# Tuning a minibinder against a BON domain-containing protein

The target is a BON domain-containing protein from a Planctomycetales bacterium.

Target sequence: MTTKTIYPVSQNTSILLDNIHDALSQSPYLTRKLVHCEEMNGRVIVKGRVGTYFQKQMATEVLRNIDGVEQIENRLEVVWR

Starting binder: DFDFEELFSAKYRDNPEVQELAKEIIALLKKLRELAKKNGKEKEFRVFIRVLRDSIKEVSEEGDLEDYIRALRDGKENTQIAINRLQ

Predicted complex (target, then binder):
């Protein structure tokens, strides 16, 4: 994105969350189950359950590439199968 | 130039299955690196390596041998997936 149209309102965080969800769903390495994000002022917290450590770390890298994400706190839990 | 041996923890290095998996992963990573170079995907390769390194480090610190071997098998599978997407 950088953008098509950006509305100058408090909705900037919801646009960022949409971009976050889209990016996570497009990764060939991630299953989009049980993963949710909270965002405030460019700080993103990702929570939920993934099946492998690779998936946990890939979530961080996917989020890092998103314009507007300044800090990432990865709280995903690796759940054995 | 990154030394792929540095991806793997010394903690379990003497285990025969770990040694075999590490050798297989290194071979696949060399193939992936060449494919990434041919396809102009060197940045994506560096991201893949960072993700793999960080995941192996985390499991070596938090898991037992079974968890580590499972993580290496997953890493092998993900490397093969990446190769297949570039061929």
């Amino acid at each position: 994105m950088t953008t098509k149209t950006i509305y100058p309102v408090s909705q900037n965080t919801s646009i960022l969350l949409d971009n976050i969800h889209d990016a996570l769903s497009q990764s060939p390495y991630l299953t989009r189950k049980l993963v949710h994000c909270e965002e405030m002022n460019g700080r993103v917290i990702v929570k939920g359950r993934v099946g492998t450590y690779f998936q946990k770390q890939m979530a961080t890298e996917v989020l890092r590439n998103i314009d507007g994400v300044e800090q990432i706190e990865n709280r995903l839990e690796v759940v054995w199968r | 130039d990154f030394d792929f041996e540095e991806l793997f923890s010394a903690k379990y290095r003497d285990n025969p299955e770990v040694q075999e998996l590490a050798k297989e992963i290194i071979a696949l990573l060399k193939k992936l690196r060449e494919l990434a170079k041919k396809n102009g995907k060197e940045k994506e390769f560096r991201v893949f390596i960072r993700v793999l390194r960080d995941s192996i480090k985390e499991v070596s610190e938090e898991g037992d041998l079974e968890d580590y071997i499972r993580a290496l098998r997953d890493g092998k599978e993900n490397t093969q997936i990446a190769i297949n997407r570039l061929q």

All structures here are computed, and every verdict on binding is a prediction from a modeled interface rather than a measurement.

## Around target Tyr53 and Trp80

Q: Binder Arg50 forms a salt bridge with target Glu61. Binder Glu58 pairs with target Lys56, hydrogen-bonds to Gln57 and, like binder Val59, lies against target Tyr53. What do R50H, E58D and V59L do?

A: They are predicted to weaken binding, so the starting design remains the incumbent. Leu59 still meets target Tyr53 and Asp58 keeps the hydrogen bond, but both salt bridges disappear. The shorter side chains probably cannot reach their charged partners.

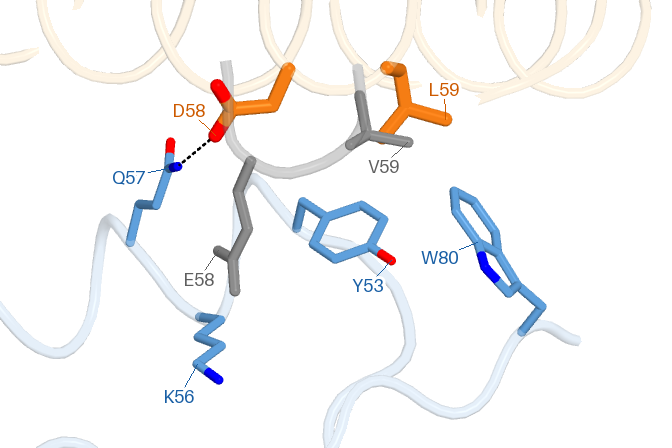
E58D and V59L beside target Tyr53, Lys56 and Gln57, with old side chains gray, new ones orange and target residues blue. Each close-up shows one of several predicted models, with close polar atoms joined by dashes; the text follows the consensus of the predictions, so the two can differ.

Q: Binder Val59 touches target Tyr53, and binder Asp67 touches target Trp80. How does a design with V59W and D67L fare?

A: It is predicted to bind worse. Both new residues contact target Trp80, yet binder Glu58 loses its salt bridge and hydrogen bond. The bulky tryptophan may push its neighbor out of position.

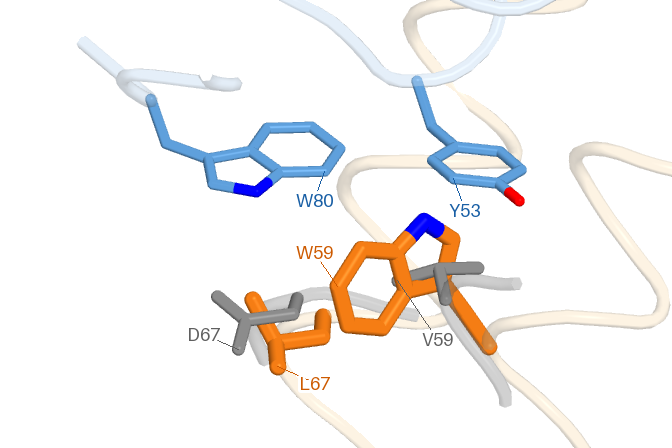
V59W and D67L near target Tyr53 and Trp80.

## Around target Phe54 and the neighboring loops

Q: Binder Lys30 has no lasting target contact, while Asn78 rests on target Tyr29 and Phe54. What follows from K30R and N78E?

A: The pair is expected to enhance affinity, and this design becomes the incumbent. Arg30 stays off the interface, and Glu78 retains only the contact with target Phe54. These contacts do not explain the gain.

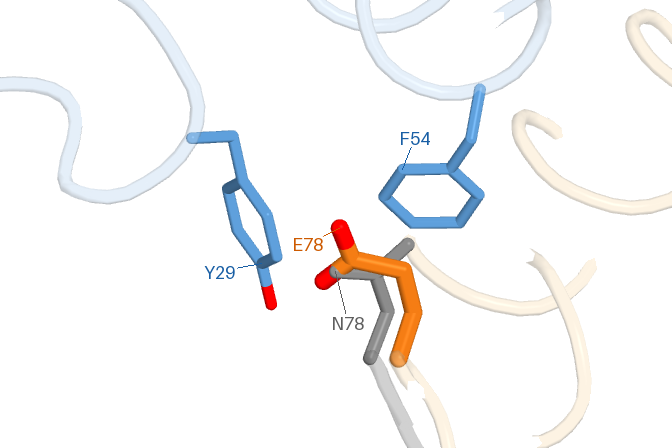
N78E beside target Tyr29 and Phe54.

Q: Binder Asp74 meets target Thr52, and binder Arg85 meets target Pro28. What happens with D74E and R85D?

A: Binding is predicted to weaken greatly. Glu74 maintains its contact, but Asp85 leaves target Pro28. Aspartate lacks arginine's long hydrocarbon stem, which plausibly suits the nonpolar proline ring.

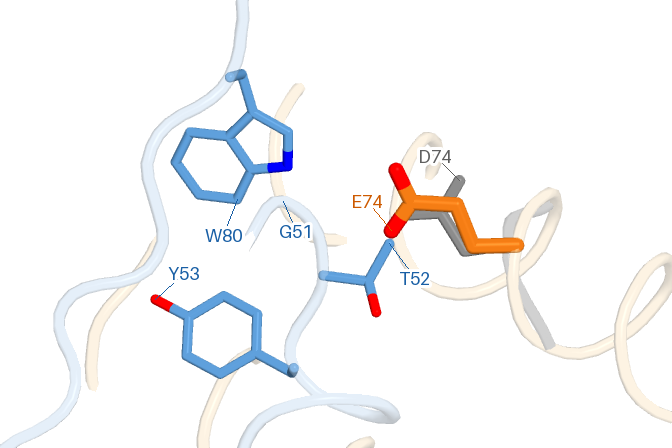
D74E near target Gly51, Thr52, Tyr53 and Trp80.

Q: Binder Phe48 touches target Phe54, and binder Ser55 sits among target Tyr53, Phe54 and Gln57. Binder Glu58 and Arg85 still engage target Lys56 and Pro28, respectively. What comes of F48S, S55K, E58D and R85L?

A: This design is predicted to bind far worse, and no reliable bound arrangement emerges. Losing an aromatic ring, crowding position 55 and shortening the acid could each contribute.

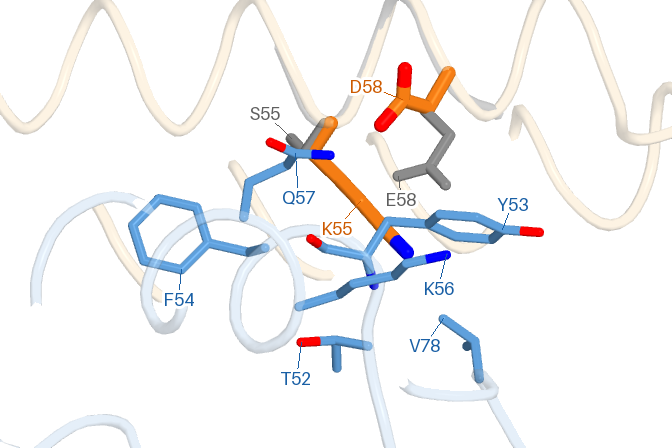
S55K and E58D, laid onto the earlier design's pose, near target Tyr53, Phe54, Lys56 and Gln57.

Q: Binder Phe48 and Leu52 both press against target Phe54. What is the effect of F48M and L52Y?

A: These mutations are expected to reduce affinity. Both replacements still touch that ring, while binder Ser55 trades its contact with target Gln57 for a hydrogen bond to the Tyr53 backbone. The original pair may fit the ring more snugly.

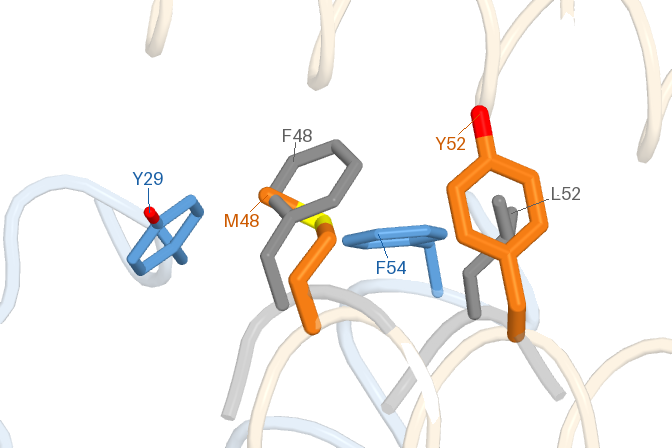
F48M and L52Y beside target Tyr29 and Phe54.

## Along the target helix

Q: Binder Val47 contacts target Glu61, and binder Asp54 contacts target Gln57. How do V47A and D54N compare?

A: They are predicted to strengthen binding and are carried forward. Both positions keep their partners; elsewhere, binder Asp67 gains a hydrogen bond to target Trp80 and binder Arg85 leaves target Pro28. Removing a negative charge near target Glu61 may ease repulsion, though neither mutation is tested alone.

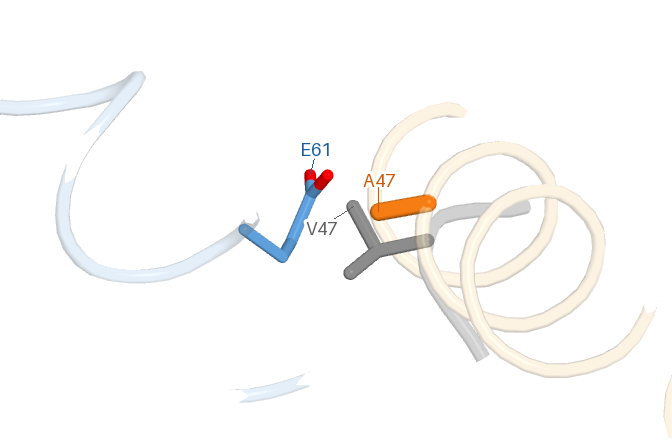
V47A next to target Glu61.

Q: Binder Glu58 holds its salt bridge to target Lys56, while binder Ala71 only grazes target Trp80. What do E58R and A71G bring?

A: Affinity is expected to fall sharply, and the binder cannot be placed with confidence. Arginine would likely repel target Lys56, and glycine may destabilize the binder's third helix.

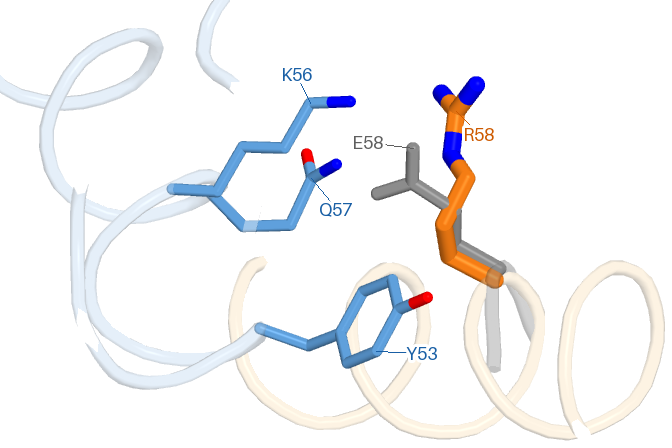
E58R, laid onto the earlier design's pose, near target Tyr53, Lys56 and Gln57.

Q: Binder Arg50 and Glu58 supply the salt bridges, Leu52 now skims target Phe54, and binder Glu78 touches target Tyr29 and Phe54. What about R50M, L52Y, E58P and E78Q?

A: The design is predicted to bind much worse, with its placement uncertain. Neither salt bridge can form, and proline probably distorts the binder's second helix because it cannot donate a backbone hydrogen bond.

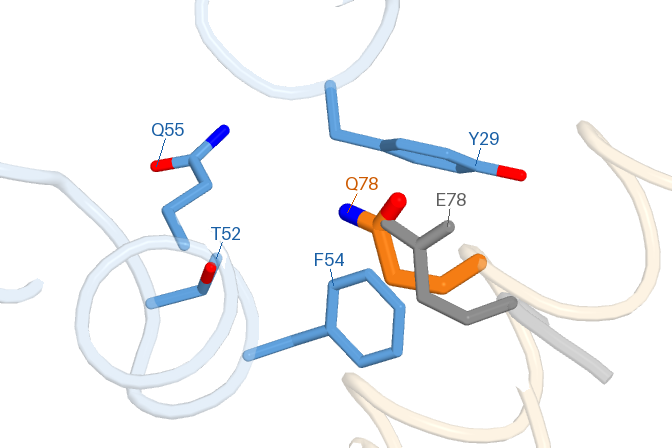
E78Q near target Tyr29, Thr52, Phe54 and Gln55.

Q: Binder Val51 nestles among target Phe54, Gln57, Met58 and Glu61. Binder Ser55 contacts target Tyr53 and Gln57, and binder Arg85 now hydrogen-bonds to target Tyr29. Where do V51A, S55G and R85L lead?

A: The result is predicted to bind better and becomes the incumbent. Ala51 keeps every partner except target Glu61, Gly55 makes only glancing contact, and Leu85 covers target Pro28. Binder Phe48 and Ala82 also reach target Tyr29. Smaller central residues may let the helices settle together, while leucine suits the proline ring.

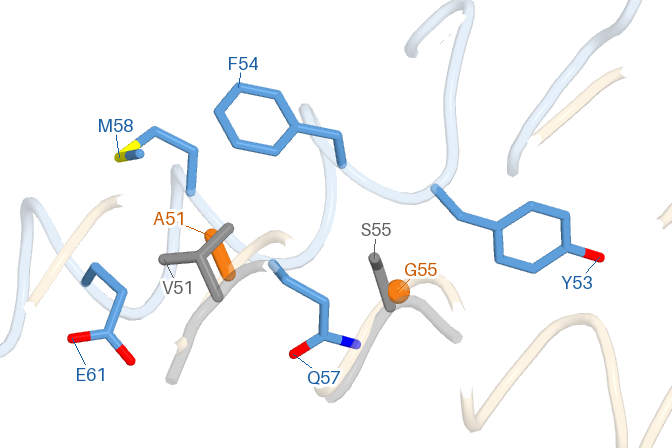
V51A and S55G facing target Tyr53, Phe54, Gln57, Met58 and Glu61.

## The rim and center of the interface

Q: Binder Asn15 lies in a loop with no persistent target contact, and Arg70 leans on target Trp80. Do N15D and R70H matter?

A: Predicted binding is essentially unchanged, so the incumbent stays. Asp15 remains off the interface and His70 preserves the contact, suggesting that either side chain can lie against the tryptophan.

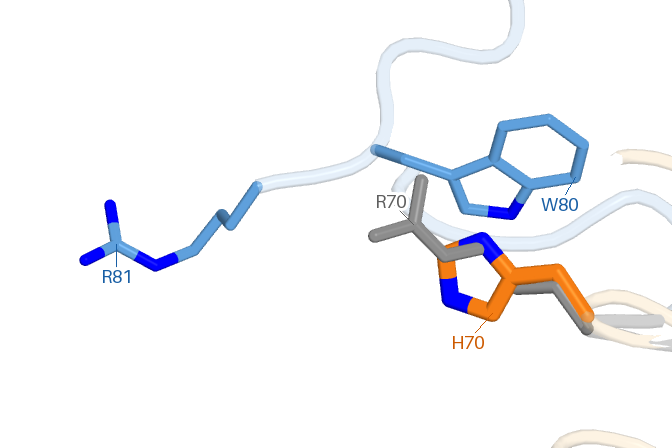
R70H beside target Trp80 and Arg81.

Q: Binder Gly55 brushes target Tyr53 and Gln57, binder Glu58 pairs with target Lys56, and binder Asp67 grazes target Trp80. What results from G55D, E58Y and D67W?

A: Together they are predicted to weaken binding. The binder shifts: Asp55 hydrogen-bonds to the backbone of target Tyr53 and Phe54, while binder Tyr58 and Trp67 meet target Trp80 and Arg81, respectively. Binder Glu44 gains a salt bridge to target Arg64, but these additions apparently fail to offset the shift and the lost bridge to target Lys56.

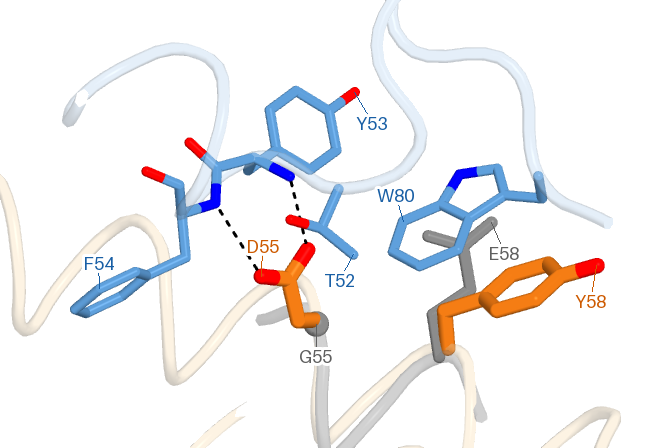
G55D and E58Y near target Thr52, Tyr53, Phe54 and Trp80, with the old binder laid onto the new pose.

Q: Binder Ala47 touches target Glu61, and binder Arg70 touches target Trp80. Binder Ala82 rests on target Tyr29, which binder Ile81 scarcely reaches. How do A47M, R70H, I81Q and A82G fare?

A: They are expected to enhance affinity, and all four enter the incumbent. Met47 extends to target Val62, His70 holds its contact, and Gly82 nearly loses its own. Gln81 lies on target Tyr29 and hydrogen-bonds to the Pro28 backbone, while binder Glu78 gains a hydrogen bond to target Thr52. Added nonpolar contact and hydrogen bonding may both help.

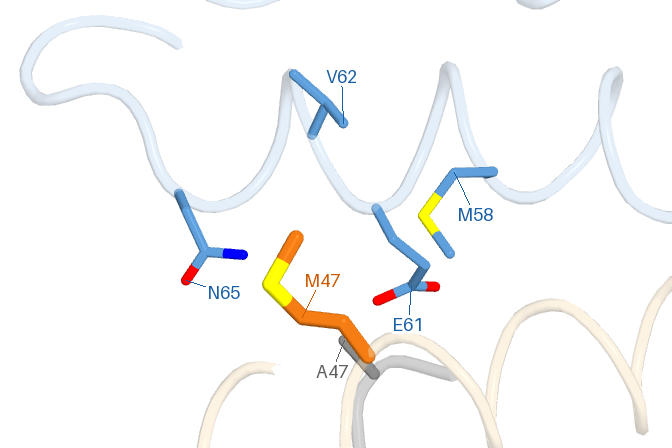
A47M near target Met58, Glu61, Val62 and Asn65.

Q: Binder Glu58 pairs with target Lys56, binder Glu78 and Gln81 hydrogen-bond to target Thr52 and Pro28, and binder Gly82 skims target Tyr29. What do E58P, E78A, Q81R and G82N do?

A: They are predicted to weaken binding severely. That salt bridge and both hydrogen bonds vanish. New links, including a hydrogen bond from Asn82 to target Tyr29 and a salt bridge from binder Asp64 to target Arg81, seem poor compensation, and proline may strain the helix.

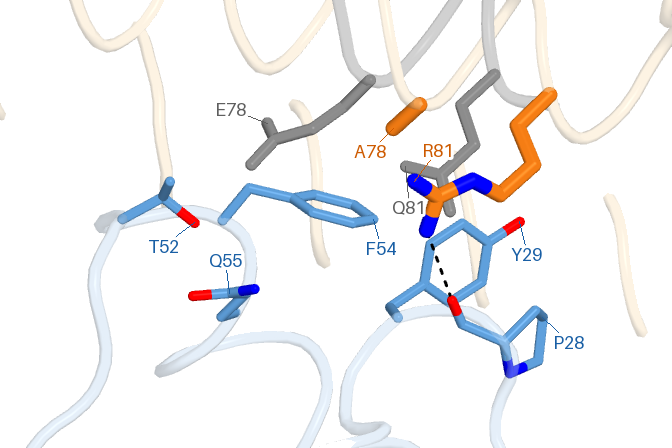
E78A and Q81R near target Pro28, Tyr29, Thr52 and Phe54.

Q: Binder Ala51 fits against target Phe54, Gln57 and Met58. Binder Glu62 grazes target Tyr53, and binder Leu85 covers target Pro28. What follows from A51G, E62D and L85G?

A: A large reduction in affinity is expected. Gly51 makes only faint contact, Asp62 and Gly85 have no stable partners, and binder Glu78 and Gln81 lose their hydrogen bonds. The glycines probably remove useful packing and loosen the helices.

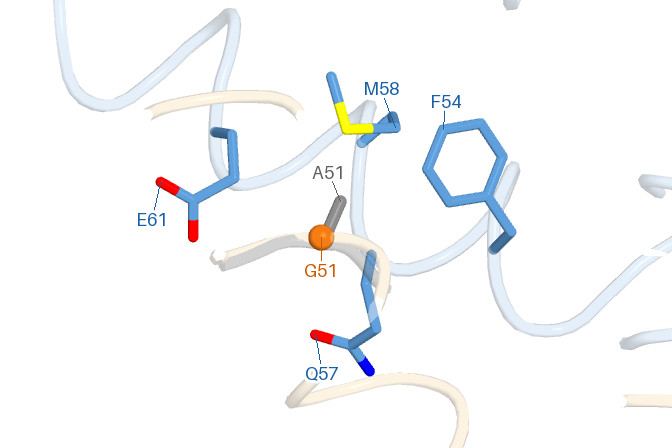
A51G facing target Phe54, Gln57, Met58 and Glu61.

Q: Binder Val59 meets target Tyr53. Binder His70 and, faintly, Ala71 touch target Trp80, while binder Gln81 bonds to the target Pro28 backbone. What happens with V59I, H70L, A71Y and Q81L?

A: The design is predicted to bind far worse. Ile59 reaches target Trp80 as Leu70 leaves it, and Leu81 cannot make glutamine's hydrogen bond. Tyr71 settles against target Thr52, Tyr53 and Phe54, gaining a backbone hydrogen bond but perhaps displacing binder Glu78, which loses its hold on target Thr52.

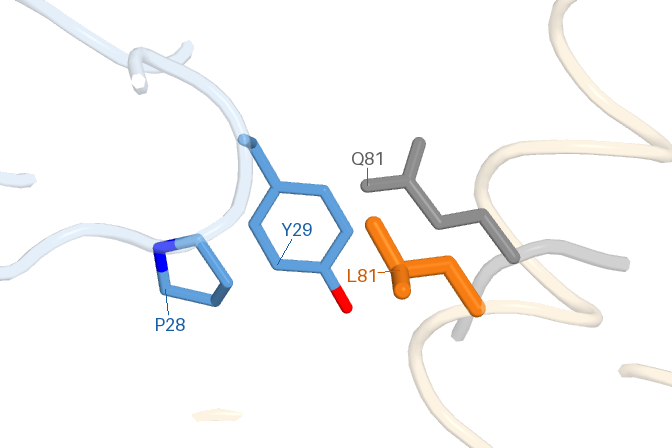
Q81L beside target Pro28 and Tyr29.

## The whole interface

The best design carries K30R, V47M, V51A, D54N, S55G, R70H, N78E, I81Q, A82G and R85L. It is predicted to bind far better than the start, with a confidently modeled interface.

Final binder: DFDFEELFSAKYRDNPEVQELAKEIIALLRKLRELAKKNGKEKEFRMFIRALRNGIKEVSEEGDLEDYIHALRDGKEETQQGINLLQ

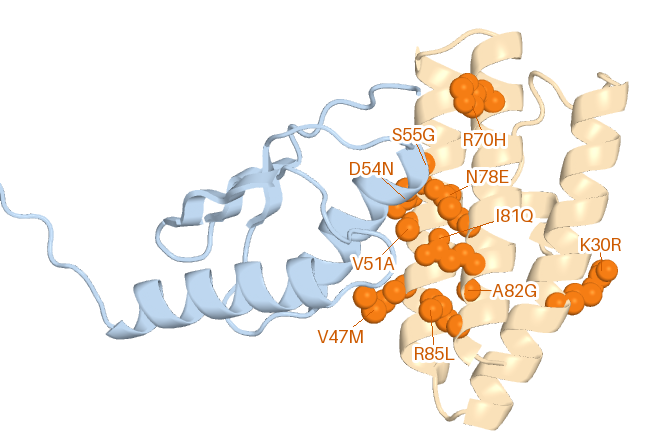
The final complex, with the target pale blue, the binder pale orange and side chains that differ from the start as orange spheres.

The predictions favor small binder residues, Ala51 and Gly55, against the target helix, flanked by salt bridges from binder Arg50 and Glu58 to target Glu61 and Lys56. Nonpolar side chains supply the surrounding packing: binder Phe48 and Leu52 on target Phe54, binder Val59 on target Tyr53, binder Met47 on target Val62, and binder Leu85 on target Pro28. The favored polar residues are neutral Asn54 and the hydrogen-bonding Glu78 and Gln81, which reach target Thr52 and the Pro28 backbone.

Because mutations come in groups, individual roles remain inferences. Still, every design replacing binder Glu58 is predicted to bind worse. The predictions also discourage glycine at binder position 51, aspartate or glycine at 85, long or charged side chains at 55, added bulk at 59 or 71, and proline within the second helix.